# Mutations in a minibinder against UPF0102 protein MFFC18_22290

The binder covers a surface of the Planctomycetota UPF0102 protein MFFC18_22290 that runs from a charged helix, across a tryptophan-bearing strand, to neighbouring loops. Two helices of the 68-residue binder lie over it. None of these binders has been made or assayed, so all structures and binding effects are predictions.

Target sequence: MPLGRRGERAAERFLLKQGYWIVERSFGEKVGEIDLIVSDGWTVVFVEVKTRTSDVAGDPAEAVDLKKQRHITQTARLFATKNRLENTSLRFDVVGILWPDLSRPPHIYHYVDAFEATGDFQMF

Starting binder: SLLDKVIEAQEKNKAKMVAEYTALIEAAKKKGEEGKAEVAHYKGKIDRFSKLFERSLDAAYEQFGGEQ

This is the structural model for those sequences.
């Protein structure tokens, strides 16, 4: 199993333990594909999963650049429209998976509200 | 078991969601005709989120139900 898919499964397992519902996996096309969509019944959470095998000094906040934030926001709005979730609280999280040794559990970092909706998606 | 704890946490969130939307429905019903669209909206949310919850039970089983 590719490392990225292992990371996404680890994030899913972690979020399930927190009581989140798994709504969708790998939603979207071309740009702005969302790795995982979860919910607690009030908020729909769009999750970016970042997996690495090295504890190299870098951005521990697991930042998502502005262009990607814009694309994810566009995709999230399409999801909400498709599923008739108008007037529902939306949130964008990052889950960082540090997995230096695949024979052991990974280190998981959950960044709640990692960025806010961006761009011109106020209304359609 | 770990599966049981995960399902319990998810069921607690579902029960809270249903209770909170039900309270909103009852408040909207007190508005009479003016609240009808609101009632339909909240009932729709219960239905849609309940279906999402049921899908997540499959995911919980996949992750925790087949552990060796």
């Amino acid at each position: 199993m590719p490392l990225g898919r292992r990371g996404e499964r680890a994030a899913e397992r972690f979020l399930l333990k927190q009581g989140y519902w798994i709504v969708e996996r790998s939603f979207g096309e071309k740009v702005g594909e969302i790795d995982l969509i979860v919910s607690d019944g009030w908020t729909v959470v769009f999750v970016e999963v970042k997996t690495r095998t090295s504890d190299v000094a870098g951005d521990p906040a697991e930042a998502v650049d502005l262009k990607k934030q814009r694309h994810i926001t566009q995709t999230a709005r399409l999801f909400a429209t498709k599923n008739r979730l108008e007037n529902t609280s939306l949130r964008f999280d990052v889950v960082g998976i540090l997995w230096p040794d695949l024979s052991r559990p990974p280190h998981i970092y959950h960044y709640v509200d990692a960025f806010e909706a961006t761009g011109d998606f106020q209304m359609f | 078991s770990l599966l049981d704890k995960v399902i319990e946490a998810q069921e607690k969130n579902k029960a809270k969601m249903v209770a909170e939307y039900t309270a909103l429905i009852e408040a909207a019903k007190k508005k009479g005709e003016e609240g009808k669209a609101e009632v339909a909206h909240y009932k729709g949310k219960i239905d849609r989120f309940s279906k999402l919850f049921e899908r997540s039970l499959d995911a919980a089983y996949e992750q925790f139900g087949g552990e060796q």

Every mutation is in the binder, and each mutant is compared with its parent, the best design up to that point.

## E20R

The predicted effect of E20R is positive. On the first helix, glutamate touches and hydrogen-bonds to the target's loop residue W42. Arginine keeps the contact without the bond, perhaps because a long, cationic side chain suits an aromatic ring. This mutant becomes the parent.

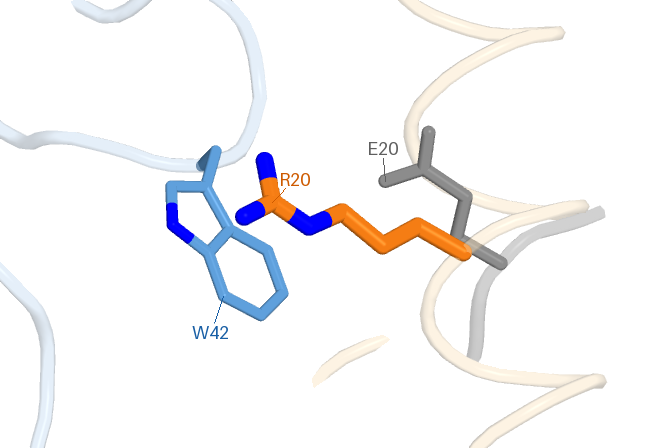
E20R beside target W42, with the old side chain gray, the new one orange and target residues blue. Each close-up shows one of several predicted models, with close polar atoms joined by dashes; the text follows the consensus of the predictions, so the two can differ.

## R20V

R20V has a strongly negative predicted effect. Valine still touches target W42, but binder L24 loses that ring, M17 loses target W21, and A59 loses target L16. A short, branched residue may seat the binder less well, so arginine stays.

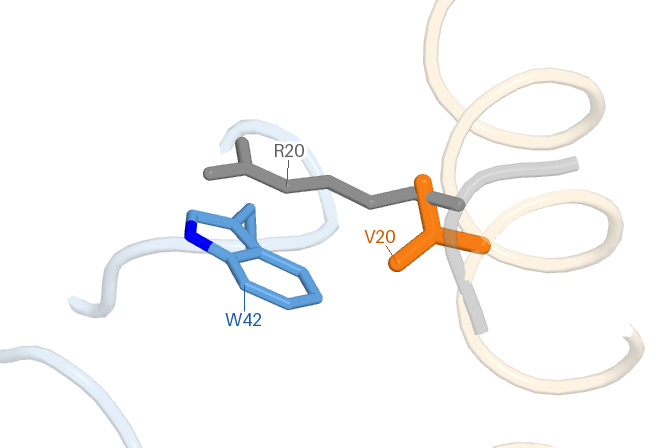
R20V and target W42.

## K14R and L24N

Together, K14R and L24N have a large negative predicted effect. In the parent, K14 rests against target W21 and L24 against target W42; the mutant cannot be placed reliably. Asparagine removes nonpolar surface beside a tryptophan, but either mutation could be responsible.

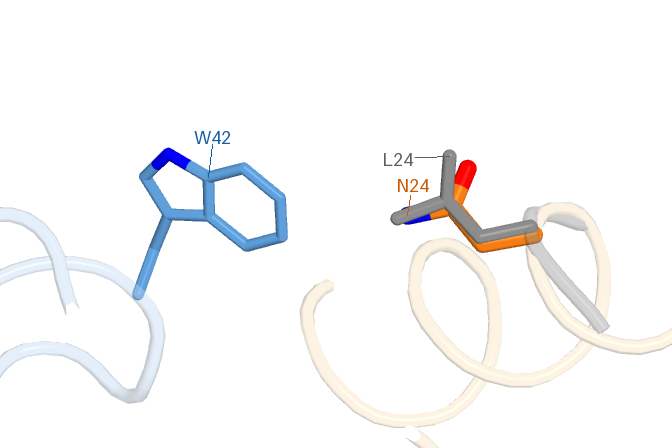
L24N near target W42, with the mutant laid onto the parent's pose.

## Q10E and L24M

For Q10E with L24M, the predicted effect is strongly negative, and no dependable binding mode emerges. The parent's Q10 hydrogen-bonds to the backbone of target Y20, while L24 touches target W42. Glutamate lacks glutamine's donor group and methionine is more flexible than leucine, though neither change is tested alone.

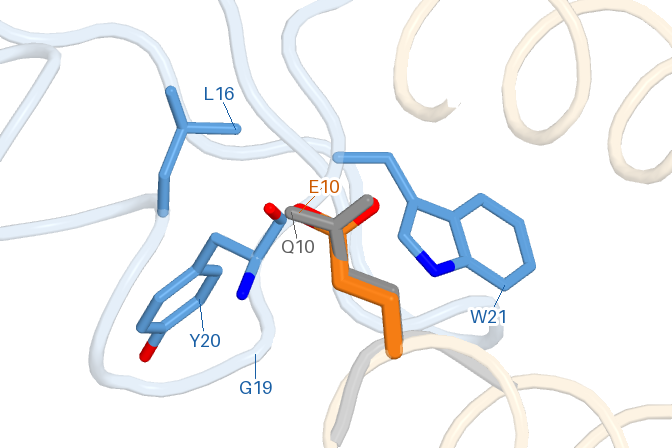
Q10E near target L16, G19, Y20 and W21, superimposed on the parent's pose.

## Y21H and Q63L

Y21H with Q63L gives a positive predicted effect. Histidine retains tyrosine's contact with target W42. On the second helix, leucine gives up glutamine's hydrogen bonds to target R9 and E12 and lies against R9, E12 and R13, whose carbon stems may suit a nonpolar partner. Binder E62 also gains a salt bridge to target R9. Both mutations carry forward, with their separate contributions unknown.

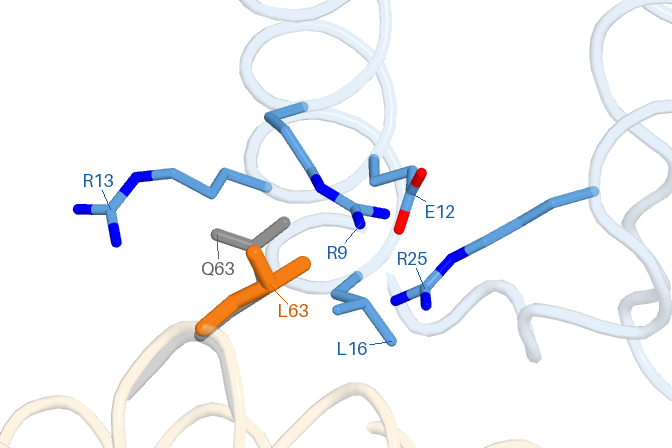
Q63L with target R9, E12, R13, L16 and R25.

## L52M and S56L

The predicted effect of L52M plus S56L is strongly negative, leaving the binder's position uncertain. In the parent, L52 touches target V23, and S56 sits against target W21 and I22, hydrogen-bonding to the I22 backbone. Leucine cannot make that side-chain bond and may crowd the strand, although L52M could also contribute.

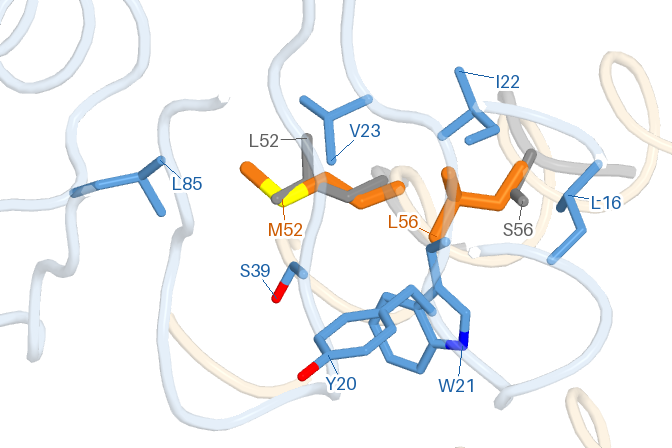
L52M and S56L, laid onto the parent's pose, near target L16, W21, I22 and V23.

## N13H, K14Y, R48M and F64Y

These four mutations have a large negative predicted effect. Binder H13 keeps asparagine's bond to the target G19 backbone, and Y14 still touches target W21. However, M48 loses arginine's bond to the target R84 backbone, and Y64 loses target K17. The bridge from binder E62 to target R9 also disappears. No single cause can be isolated.

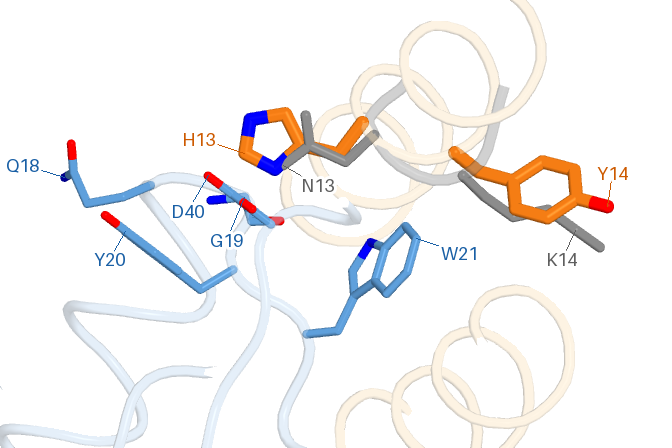
N13H and K14Y with target G19, W21 and D40.

## F64Q

On its own, F64Q has a strongly negative predicted effect. Phenylalanine covers R13, L16 and K17 on the target helix, whereas glutamine makes no lasting contact. Binder E62 and L63 also let go of target R9. The ring probably anchors this end by covering the leucine and the stems of its basic neighbours.

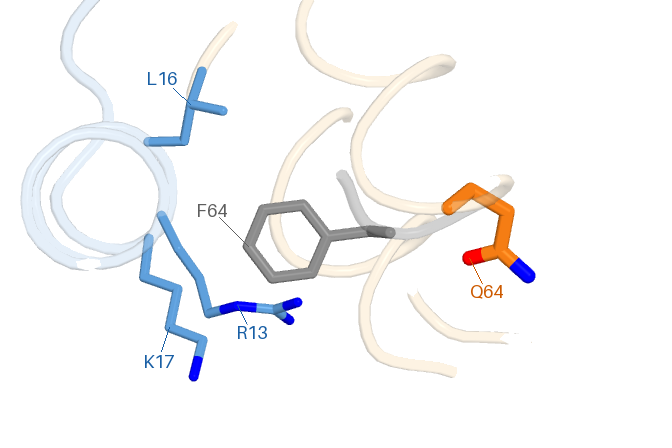
F64Q with target R13, L16 and K17.

## R20M and E62W

Combining R20M and E62W produces a large negative predicted effect. Methionine still meets target W42, though without a charge. Tryptophan only grazes target R9, where glutamate forms salt bridges with both R9 and R25. Either lost charge may matter.

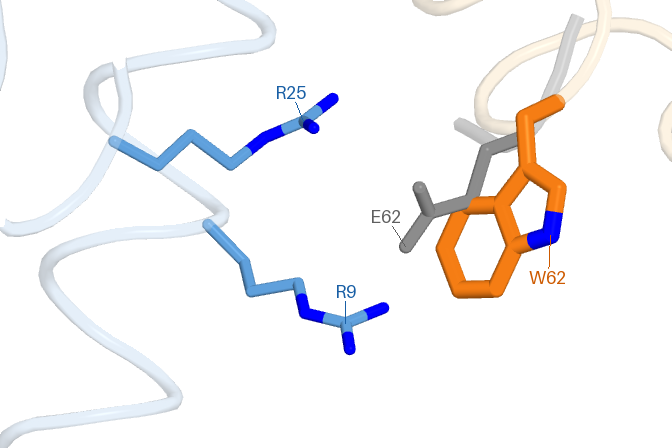
E62W with target R9 and R25.

## Q10I and M17I

The predicted effect is strongly negative for Q10I with M17I, which yields no trustworthy complex. The parent's Q10 bonds to the backbone of target L16 and Y20, and M17 lies against target W21 and G41. Isoleucine offers neither glutamine's polar tip nor methionine's reach, but the pair does not show which matters.

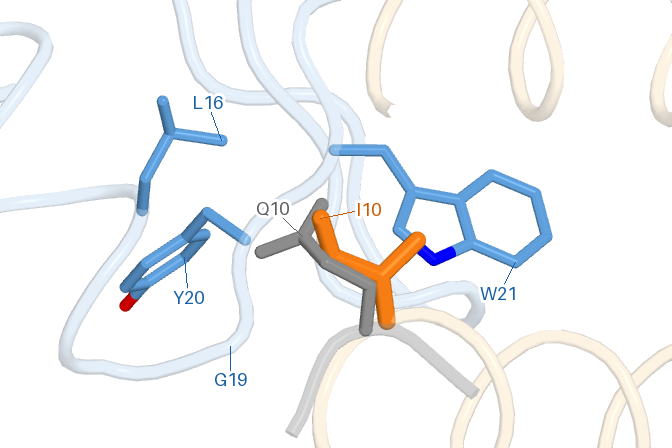
Q10I near target L16, G19, Y20 and W21, overlaid on the parent's pose.

## N13G and R20Y

N13G with R20Y has a strongly negative predicted effect. Glycine loses asparagine's bond to the target G19 backbone and its contact with D40, and only brushes W21. Tyrosine still touches target W42, but binder M17 and L24 lose their tryptophan contacts, as they do with R20V. Glycine may also loosen the helix.

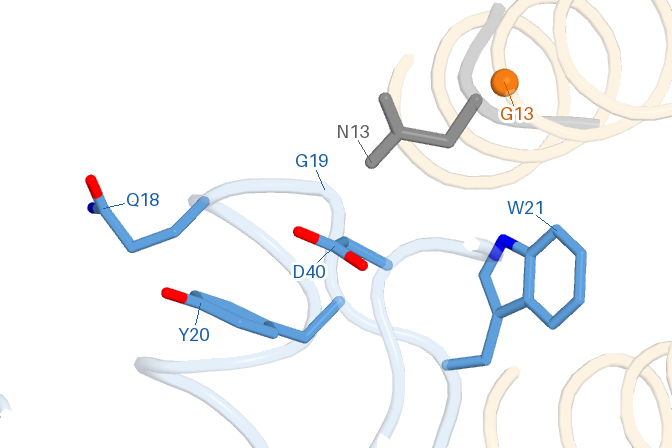
N13G with target G19, W21 and D40.

## N13R and K14F

For N13R and K14F, the predicted effect is negative. The new arginine bonds to the backbone of target Q18 instead of G19, while phenylalanine keeps lysine's contact with target W21. Binder Q10 no longer rests against W21, and E62 loses its bridge to target R9. The larger side chains may disturb the local fit.

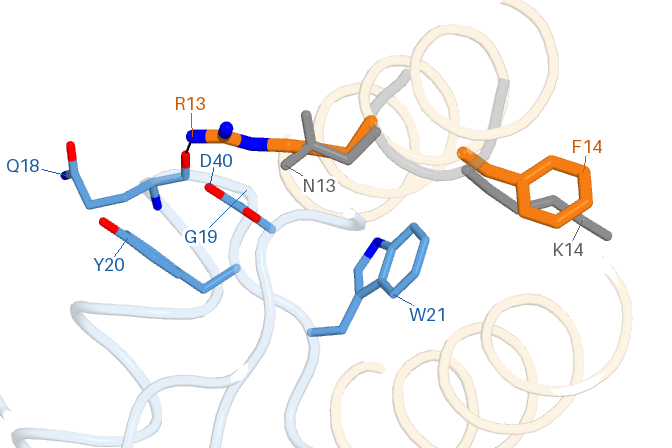
N13R and K14F with target Q18, G19, W21 and D40.

## R20I and F53Y

R20I plus F53Y also has a negative predicted effect. Isoleucine keeps contact with target W42, and tyrosine with target W21, so the local contacts do not explain the decline. Further away, binder E62 and E67 lose their salt bridges to target R9 and R13, respectively.

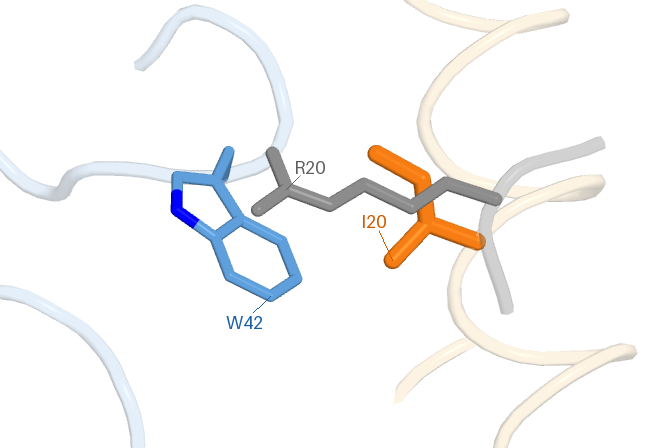
R20I and target W42.

## E67D

The predicted effect of E67D is neutral. In the binder's tail, glutamate forms a salt bridge with target R13, while the shorter aspartate finds no consistent partner. That bridge appears dispensable, and the parent is retained.

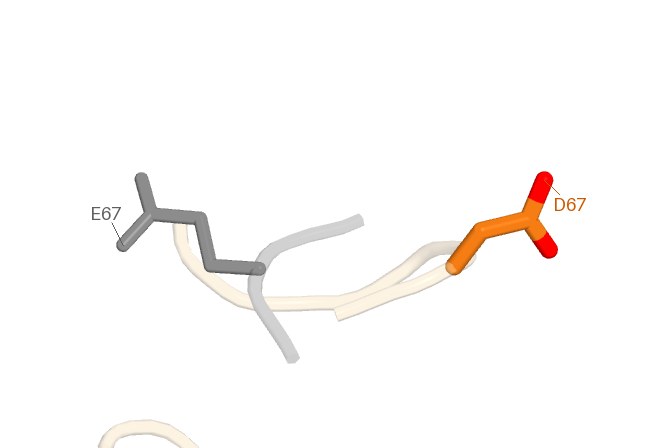
E67D, with the parent laid onto the mutant's pose and no target residue close enough to draw.

## Q10V, L52Y, A59D and A60V

This combination has a positive predicted effect. V10 gives up glutamine's side-chain hydrogen bonds but fits against target G19 and W21, keeping its backbone bond to W21. Y52 touches target V23, as leucine does. D59 trades alanine's contact with target I22 for a salt bridge to R25, which binder E62 releases. V60 rests on target L16, which alanine scarcely reaches.

Better nonpolar coverage and the relocated bridge may both help, but no mutation earns individual credit. All four enter the parent.

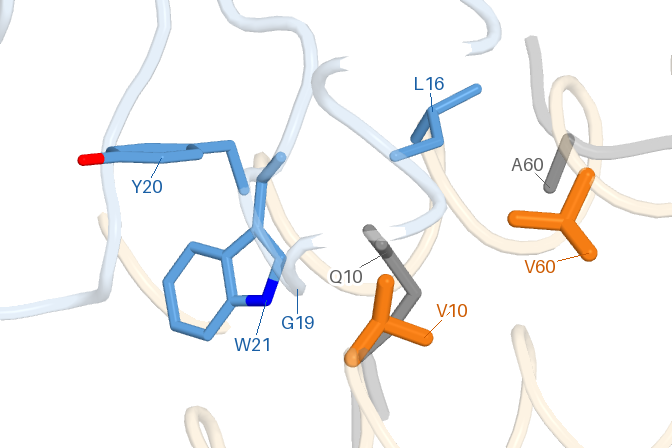
Q10V and A60V with target L16, G19, Y20 and W21.

## F64D

F64D has a large negative predicted effect. Aspartate keeps none of phenylalanine's contacts with target R13, L16 and K17, and binder V6 and V60 also lose L16. As with glutamine, the result suggests that this patch needs nonpolar cover, despite its positive charges.

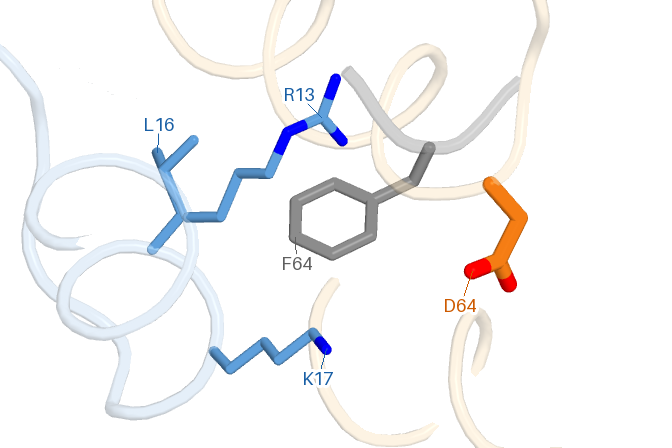
F64D with target R13, L16 and K17.

## K45Y, R48N, F49W and S56E

The predicted effect of these four mutations is strongly negative, with no reliable placement on the target. In the parent, K45 bonds to target N87 and T88, R48 to the target N83 and R84 backbone, and S56 to the target I22 backbone. F49 nestles among target W21, G41 and L85. Lost hydrogen bonds and added bulk are both plausible causes.

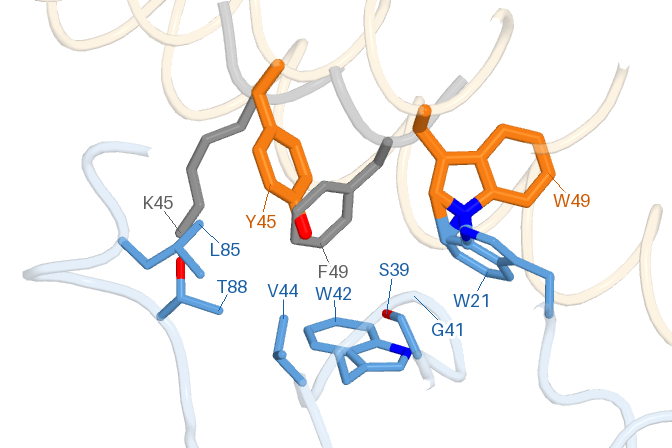
F49W and K45Y with target W21, G41, W42, L85 and T88.

## The resulting design

The best design carries Q10V, E20R, Y21H, L52Y, A59D, A60V and Q63L. Its modelled interface is confident, and the predicted effect relative to the start is strongly positive.

Final binder: SLLDKVIEAVEKNKAKMVARHTALIEAAKKKGEEGKAEVAHYKGKIDRFSKYFERSLDDVYELFGGEQ

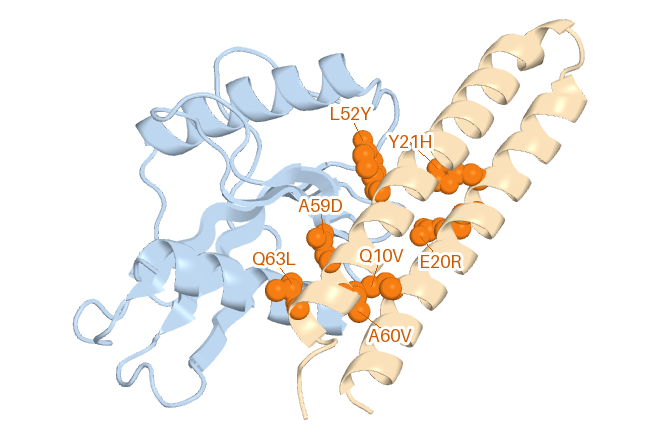
The final complex, with the target pale blue, the binder pale orange and mutated side chains as orange spheres.

## What the target wants

The predictions favor nonpolar cover on the target helix around L16, supplied by binder F64 with V6, V60 and L63. Target W21 is surrounded by binder V10, N13, M17, F49 and F53. Target W42 meets binder R20, H21 and L24, with arginine the best residue tried at position 20.

The favored design also keeps polar side chains that reach the target backbone: binder N13, K45, R48, R55 and the small S56. Binder R55 pairs with target E24 and binder D59 with target R25, whereas the tail's salt bridge seems optional.

The clearest changes to avoid are glutamine or aspartate at binder position 64 and valine at 20. Replacing binder N13, L24 or R48, or enlarging S56, also looks unfavorable in the predictions, though that evidence comes only from combined mutations.